# Minibinder design against a bacterial antibiotic biosynthesis monooxygenase

The target is a bacterial protein of the antibiotic biosynthesis monooxygenase family. Its binding site spans a β-sheet and the neighboring helices, which the 63-residue starting binder engages with one strand and two helices.

Target sequence: MNDSNIDADTGWPERYYAVIFTAQRSLSGEDMYEITANRMVTLAQQQPGFLGVESVRGDDGIGITVSYWTDRDAIAQWRGHAEHMVAQAMGRQEFYDWYRIRIAEVVSERAFMSDNIVESHTAD

Starting binder: EINYFRYFGKGGSSLSSEEFFKEFMKILEELKEEAIKRGKSPEETRDVVAQALDFYLAFNPPQ

All structures and binding outcomes described here come from computation rather than measurement. Each variant is built on the running best and compared with it.

## 1. Phenylalanine 8 to lysine, phenylalanine 21 to valine

Binder Phe8, on the strand, rests against target Trp12, Gly52, Glu54 and Tyr68, while binder Phe21 meets target Val86. The pair is predicted to leave binding about the same. Lys8 reaches target Thr10 and Val21 meets target Ala82, so neither ring seems essential.

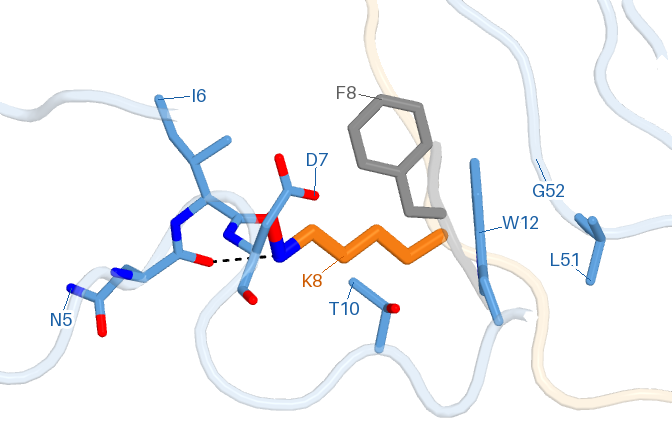
Phenylalanine 8 to lysine near target Thr10 and Trp12, with the old side chain gray, the new one orange and target residues blue. In every panel, a dashed line is a polar contact in that particular model; the discussion ignores those that don't recur across predictions.

## 2. Phenylalanine 8 to asparagine, serine 17 to glutamate

Binder Phe8 covers the patch around target Trp12, and Ser17, in the first helix, has no lasting target contact. Predicted binding hardly moves. Asn8 retains only the Trp12 contact and Glu17 finds no steady partner, again suggesting tolerance at position 8.

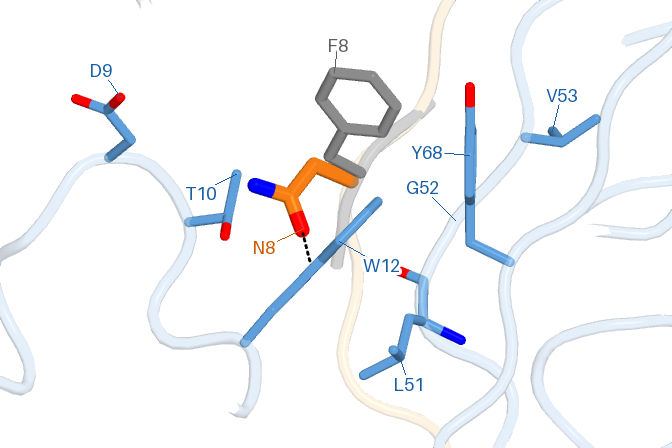
Phenylalanine 8 to asparagine beside target Trp12, Gly52 and Tyr68.

## 3. Lysine 10 to proline

Binder Lys10, in the loop after the strand, grazes target Gln45 and Phe50. No real change in binding is predicted. Pro10 still brushes Phe50, and the loop apparently accommodates its rigid backbone.

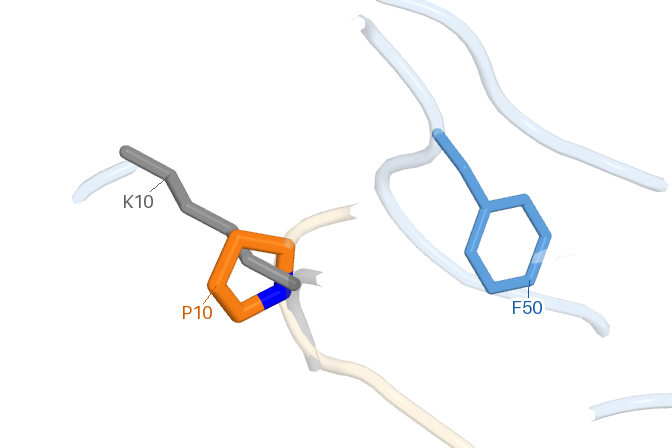
Lysine 10 to proline near target Phe50.

## 4. Glutamine 51 to threonine

Binder Gln51, in the second helix, lies against target Tyr33 and Thr36. The mutation is predicted to boost binding, and this variant becomes the running best. Thr51 keeps both contacts and adds hydrogen bonds to target Arg25 and Glu30. Its short side chain probably holds a hydroxyl within reach of these polar groups without sacrificing packing.

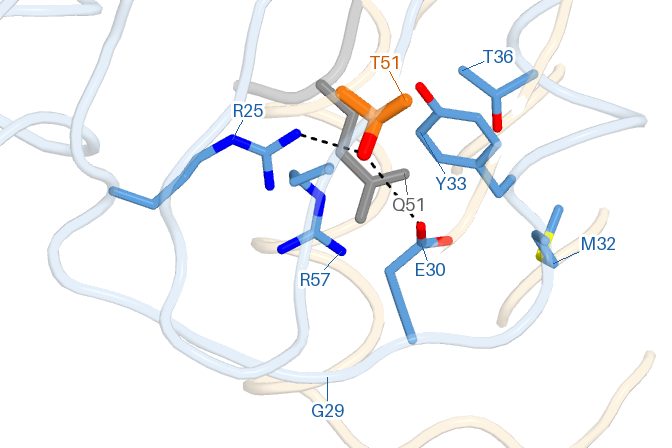
Glutamine 51 to threonine among target Arg25, Glu30, Tyr33 and Thr36.

## 5. Glutamate 23 to aspartate

Binder Glu23, in the first helix, only skims target Leu43. Binding is predicted to hold steady. Asp23 keeps the charge and the same glancing contact, so side-chain length seems to matter little here.

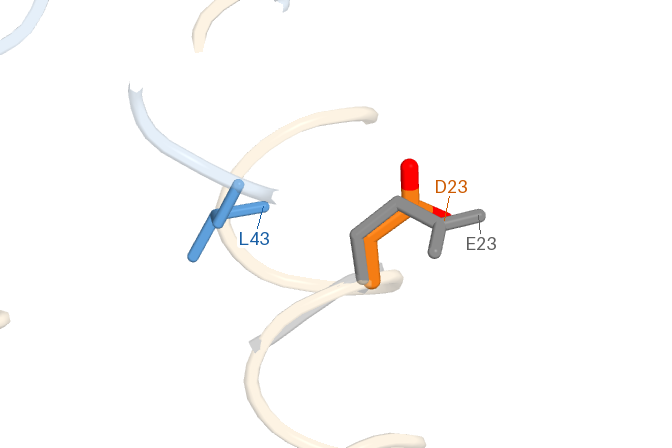
Glutamate 23 to aspartate near target Leu43.

## 6. Tyrosine 4 to methionine, tyrosine 56 to arginine

Binder Tyr4 hydrogen-bonds to target Glu54, and Tyr56, in the second helix, contacts target Met40 and Ala87. Together the mutations have little predicted effect. Met4 leans on target Val56, and Arg56 lies along target Trp78 and Val86. Binder Arg6 gains a salt bridge to Glu54, possibly offsetting the lost hydrogen bond.

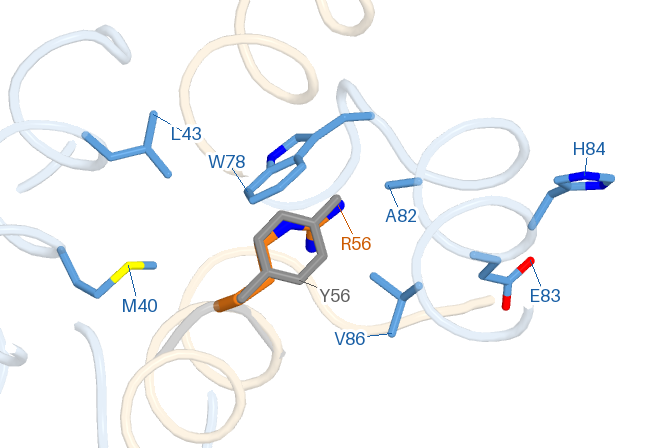
Tyrosine 56 to arginine near target Met40, Trp78 and Val86.

## 7. Valine 48 to serine, phenylalanine 55 to arginine

Both residues belong to the binder's second helix. Val48 touches target Met32, while Phe55 nestles among target Ala37, Met40, Val53, Ser55 and Thr65. The combination is predicted to diminish binding sharply, and the binder can no longer be placed reliably on the target. Burying a charge in the largely nonpolar Phe55 pocket is a likely cause, though losing valine's hydrophobic contact may contribute.

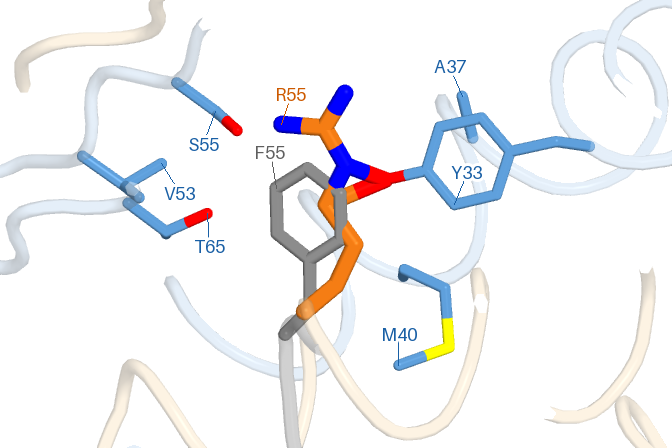
Phenylalanine 55 to arginine with target Ala37, Met40, Val53 and Thr65.

## 8. Alanine 50 to isoleucine, alanine 58 to tyrosine

In the binder's second helix, Ala50 sits against target Arg25 and Phe95. Ala58 meets target Thr65, and its backbone hydrogen-bonds to target Ser67. Predicted binding is greatly diminished. Ile50 loses the Arg25 contact, while Tyr58 keeps alanine's partners and adds target Phe21. The contacts alone do not explain so large a drop, but either bulkier side chain may crowd a closely seated helix.

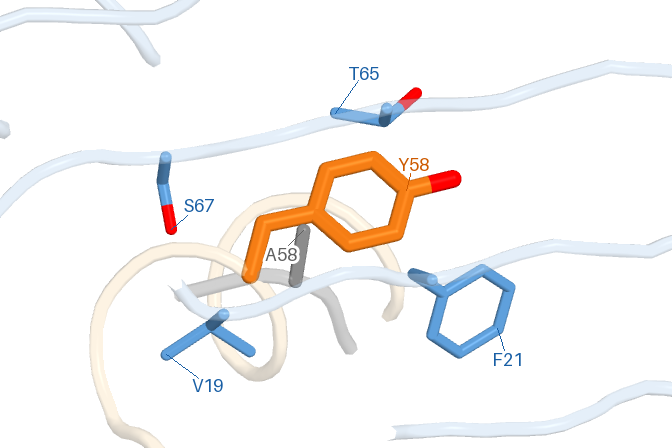
Alanine 58 to tyrosine beside target Phe21, Thr65 and Ser67.

## 9. Glutamine 63 to glutamate

The binder's C-terminal Gln63 hydrogen-bonds to the backbone of target Trp78. The predicted effect on binding is negligible. Glu63 gives up that bond and only brushes target Arg79 and Gln88, suggesting that the bond contributes little.

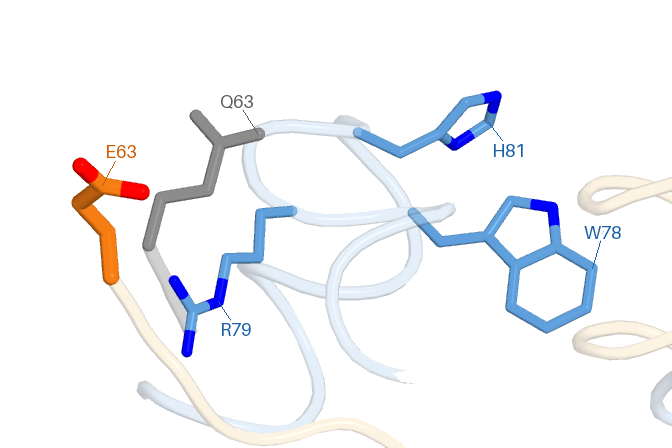
Glutamine 63 to glutamate near target Trp78 and Arg79.

## 10. Glutamate 1 to alanine, serine 14 to aspartate

Binder Glu1 bonds through its backbone to target Asp59, bringing two negative charges close together. Binder Ser14, in a loop, grazes target Gln46 and Pro48. Binding is expected to stay level. Ala1 keeps the backbone bonds and Asp14 remains peripheral, so the repulsion at the terminus was probably minor.

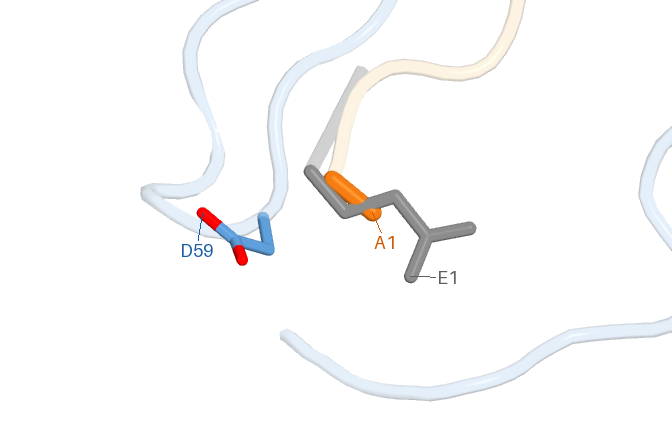
Glutamate 1 to alanine beside target Asp59.

## 11. Phenylalanine 8 to tyrosine, glycine 12 to threonine

Binder Phe8 lies on the patch that includes target Trp12 and Glu54, and Gly12 shares a backbone hydrogen bond with target Gln45. The variant is predicted to match the running best. Thr12 preserves the backbone bond. Tyr8 hydrogen-bonds to Glu54 as binder Tyr4 lets go of it, which may be an even trade.

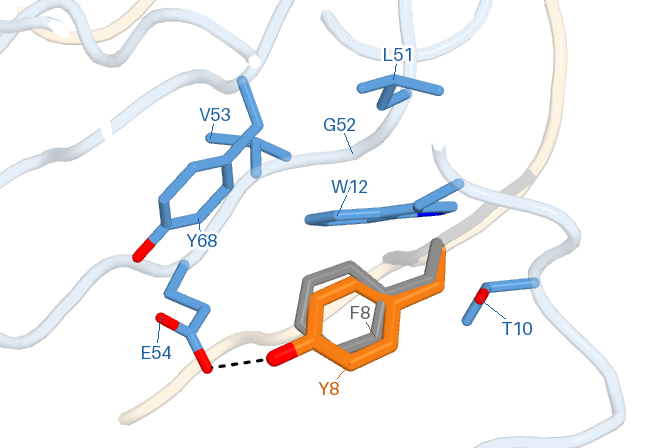
Phenylalanine 8 to tyrosine beside target Trp12 and Glu54.

## 12. Phenylalanine 8 to tyrosine, glutamine 63 to leucine

Binder Phe8 contacts target Trp12 and its neighbors, while Gln63 bonds to the target Trp78 backbone. Predicted binding is essentially unchanged. Tyr8 again takes over the Glu54 hydrogen bond, and Leu63 settles against target Arg79 and Ile103. Both look like exchanges of comparable contacts.

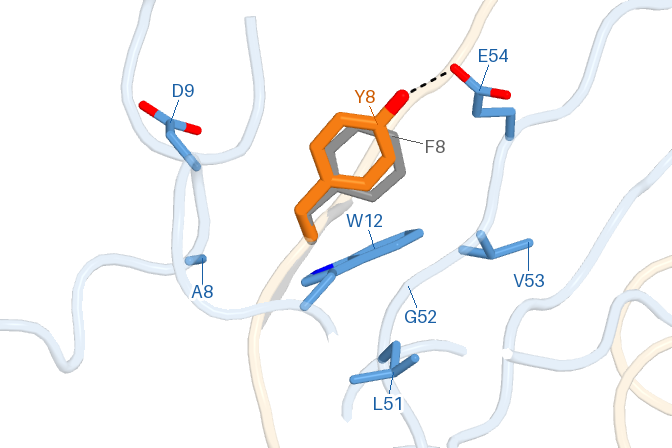
Phenylalanine 8 to tyrosine near target Trp12, Gly52 and Glu54.

## 13. Tyrosine 4 to tryptophan, glutamate 18 to glutamine

Binder Tyr4 hydrogen-bonds to target Glu54, and binder Glu18 sits near the like-charged target Glu83. The prediction shows no appreciable shift in binding. Trp4 rests on target Val56, and binder Arg6 pairs with Glu54, perhaps compensating as in variant 6. Gln18 removes the repulsion but only skims target His81 and Glu83.

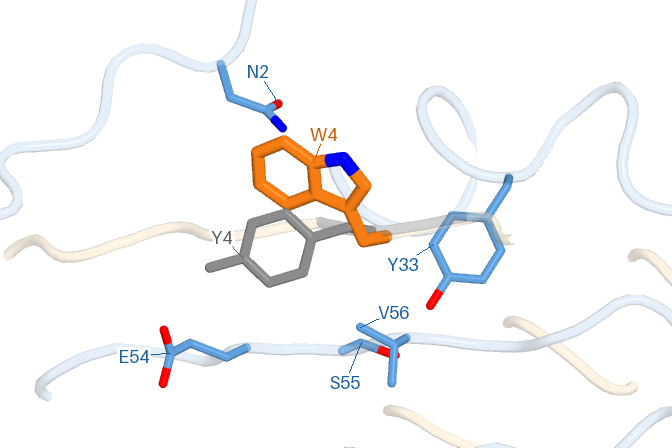
Tyrosine 4 to tryptophan near target Glu54 and Val56.

## 14. Leucine 15 to tyrosine, leucine 28 to phenylalanine

Binder Leu15, just before the first helix, touches target Gln46 and shares a backbone hydrogen bond with it. Leu28, within that helix, grazes target Met90. These mutations are predicted to diminish binding. Tyr15 adds target Leu43 but loses the backbone bond, and Phe28 presses against target Val86, Ala89 and Met90. Either ring might displace the helix enough to outweigh the added packing.

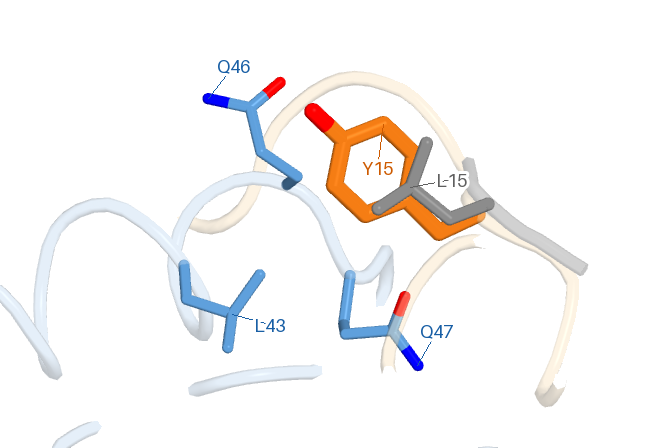
Leucine 15 to tyrosine near target Leu43, Gln46 and Gln47.

## 15. Glutamate 1 to arginine

Binder Glu1 lies beside target Asp59, held by backbone hydrogen bonds. Reversing its charge is predicted to make little difference to binding. Arg1 keeps those bonds but forms no salt bridge, consistent with a side chain that plays little part.

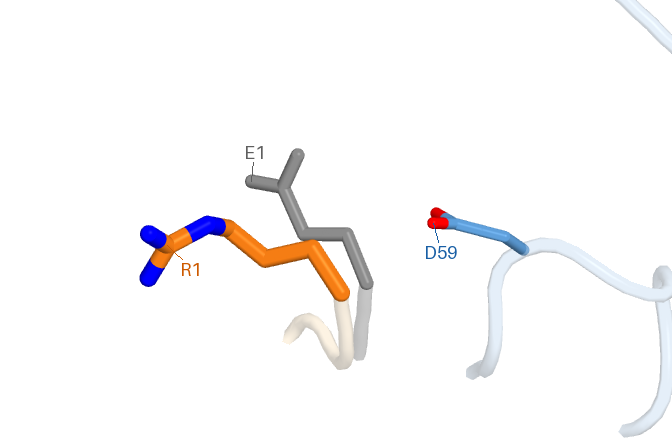
Glutamate 1 to arginine beside target Asp59.

## 16. Leucine 31 to proline

Binder Leu31, in the first helix, rests against target Thr36. Here the prediction is diminished binding. Pro31 has no lasting target contact, and nearby binder Phe24 and Glu34 lose touch with target Leu43 and Met32, respectively. Proline cannot donate a helical backbone hydrogen bond, so it probably distorts this stretch.

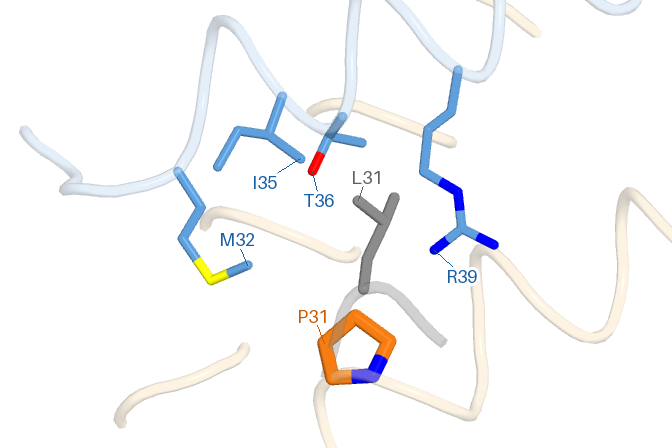
Leucine 31 to proline near target Met32, Thr36 and Arg39.

## 17. Phenylalanine 8 to tyrosine, serine 13 to glycine

Binder Phe8 occupies the patch by target Trp12, and Ser13, in the following loop, hydrogen-bonds to target Gln46. A boost in binding is predicted, and both mutations enter the running best. Tyr8 bonds to target Glu54 in place of Tyr4, while Gly13 lightly touches target Gln45 through Pro48. Tyr8 brought no predicted gain in variants 11 and 12, hinting that glycine helps the loop settle, although no variant tests it alone.

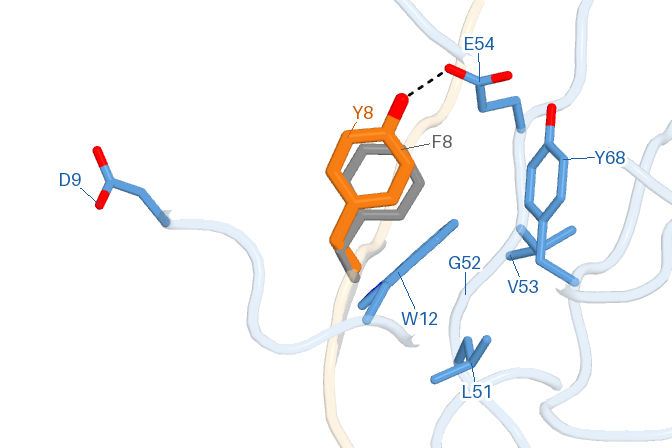
Phenylalanine 8 to tyrosine with target Trp12, Glu54 and Tyr68.

## 18. Glutamate 1 to serine, aspartate 47 to alanine

Binder Glu1 makes backbone bonds with target Asp59. Binder Asp47, in the second helix, forms salt bridges with target Arg25 and Arg57. The pair is predicted to boost binding and is carried forward. Ser1 keeps one backbone bond. Ala47 gives up the salt bridges, retains a backbone bond to Arg25 and contacts target Asp31, which now also hydrogen-bonds to binder Thr51.

Removing a negative charge may let the target's acidic loop approach more closely. The neutral results at position 1 point toward Ala47, but its effect is not isolated.

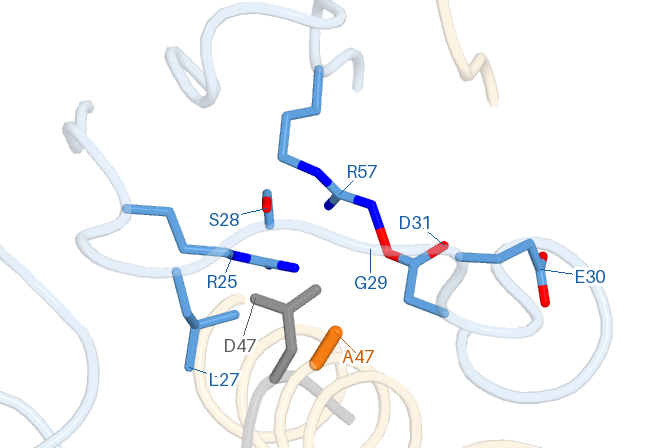
Aspartate 47 to alanine among target Arg25, Asp31 and Arg57.

## The final design and what the target favors

Variant 18 is the overall best, carrying Ser1, Tyr8, Gly13, Ala47 and Thr51. It is predicted to bind far better than the starting design, and its interface is modelled with confidence.

Final binder: SINYFRYYGKGGGSLSSEEFFKEFMKILEELKEEAIKRGKSPEETRAVVATALDFYLAFNPPQ

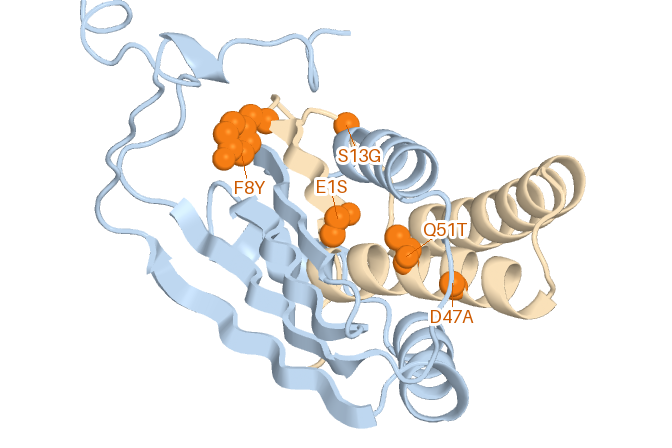
The final complex, with the target pale blue, the binder pale orange and the side chains that differ from the start as orange spheres.

The predictions favor a binder strand that extends the target's sheet through backbone bonds to Val53, Ser55 and Arg57, with binder Phe5 and Tyr7 against the target helix around Val41. In the binder's second helix, aromatic Phe55 and Phe59 fill the hydrophobic region around target Met40 and Val53, while acidic Asp54 pairs with target Arg25 and Arg57. Of these binder residues, only Phe55 was mutated, so the others' roles are inferred from structure.

Near the target's Glu30–Asp31 loop, the predictions favor threonine at binder position 51 and, less certainly, alanine at 47. Glycine may suit position 13. Binder positions 1, 4, 8 and 63 accept varied side chains.

The changes to avoid are proline at binder position 31 and, judging from paired mutations, polar or charged residues at 48 and 55, bulk at 50 and 58, and aromatic rings at 15 and 28.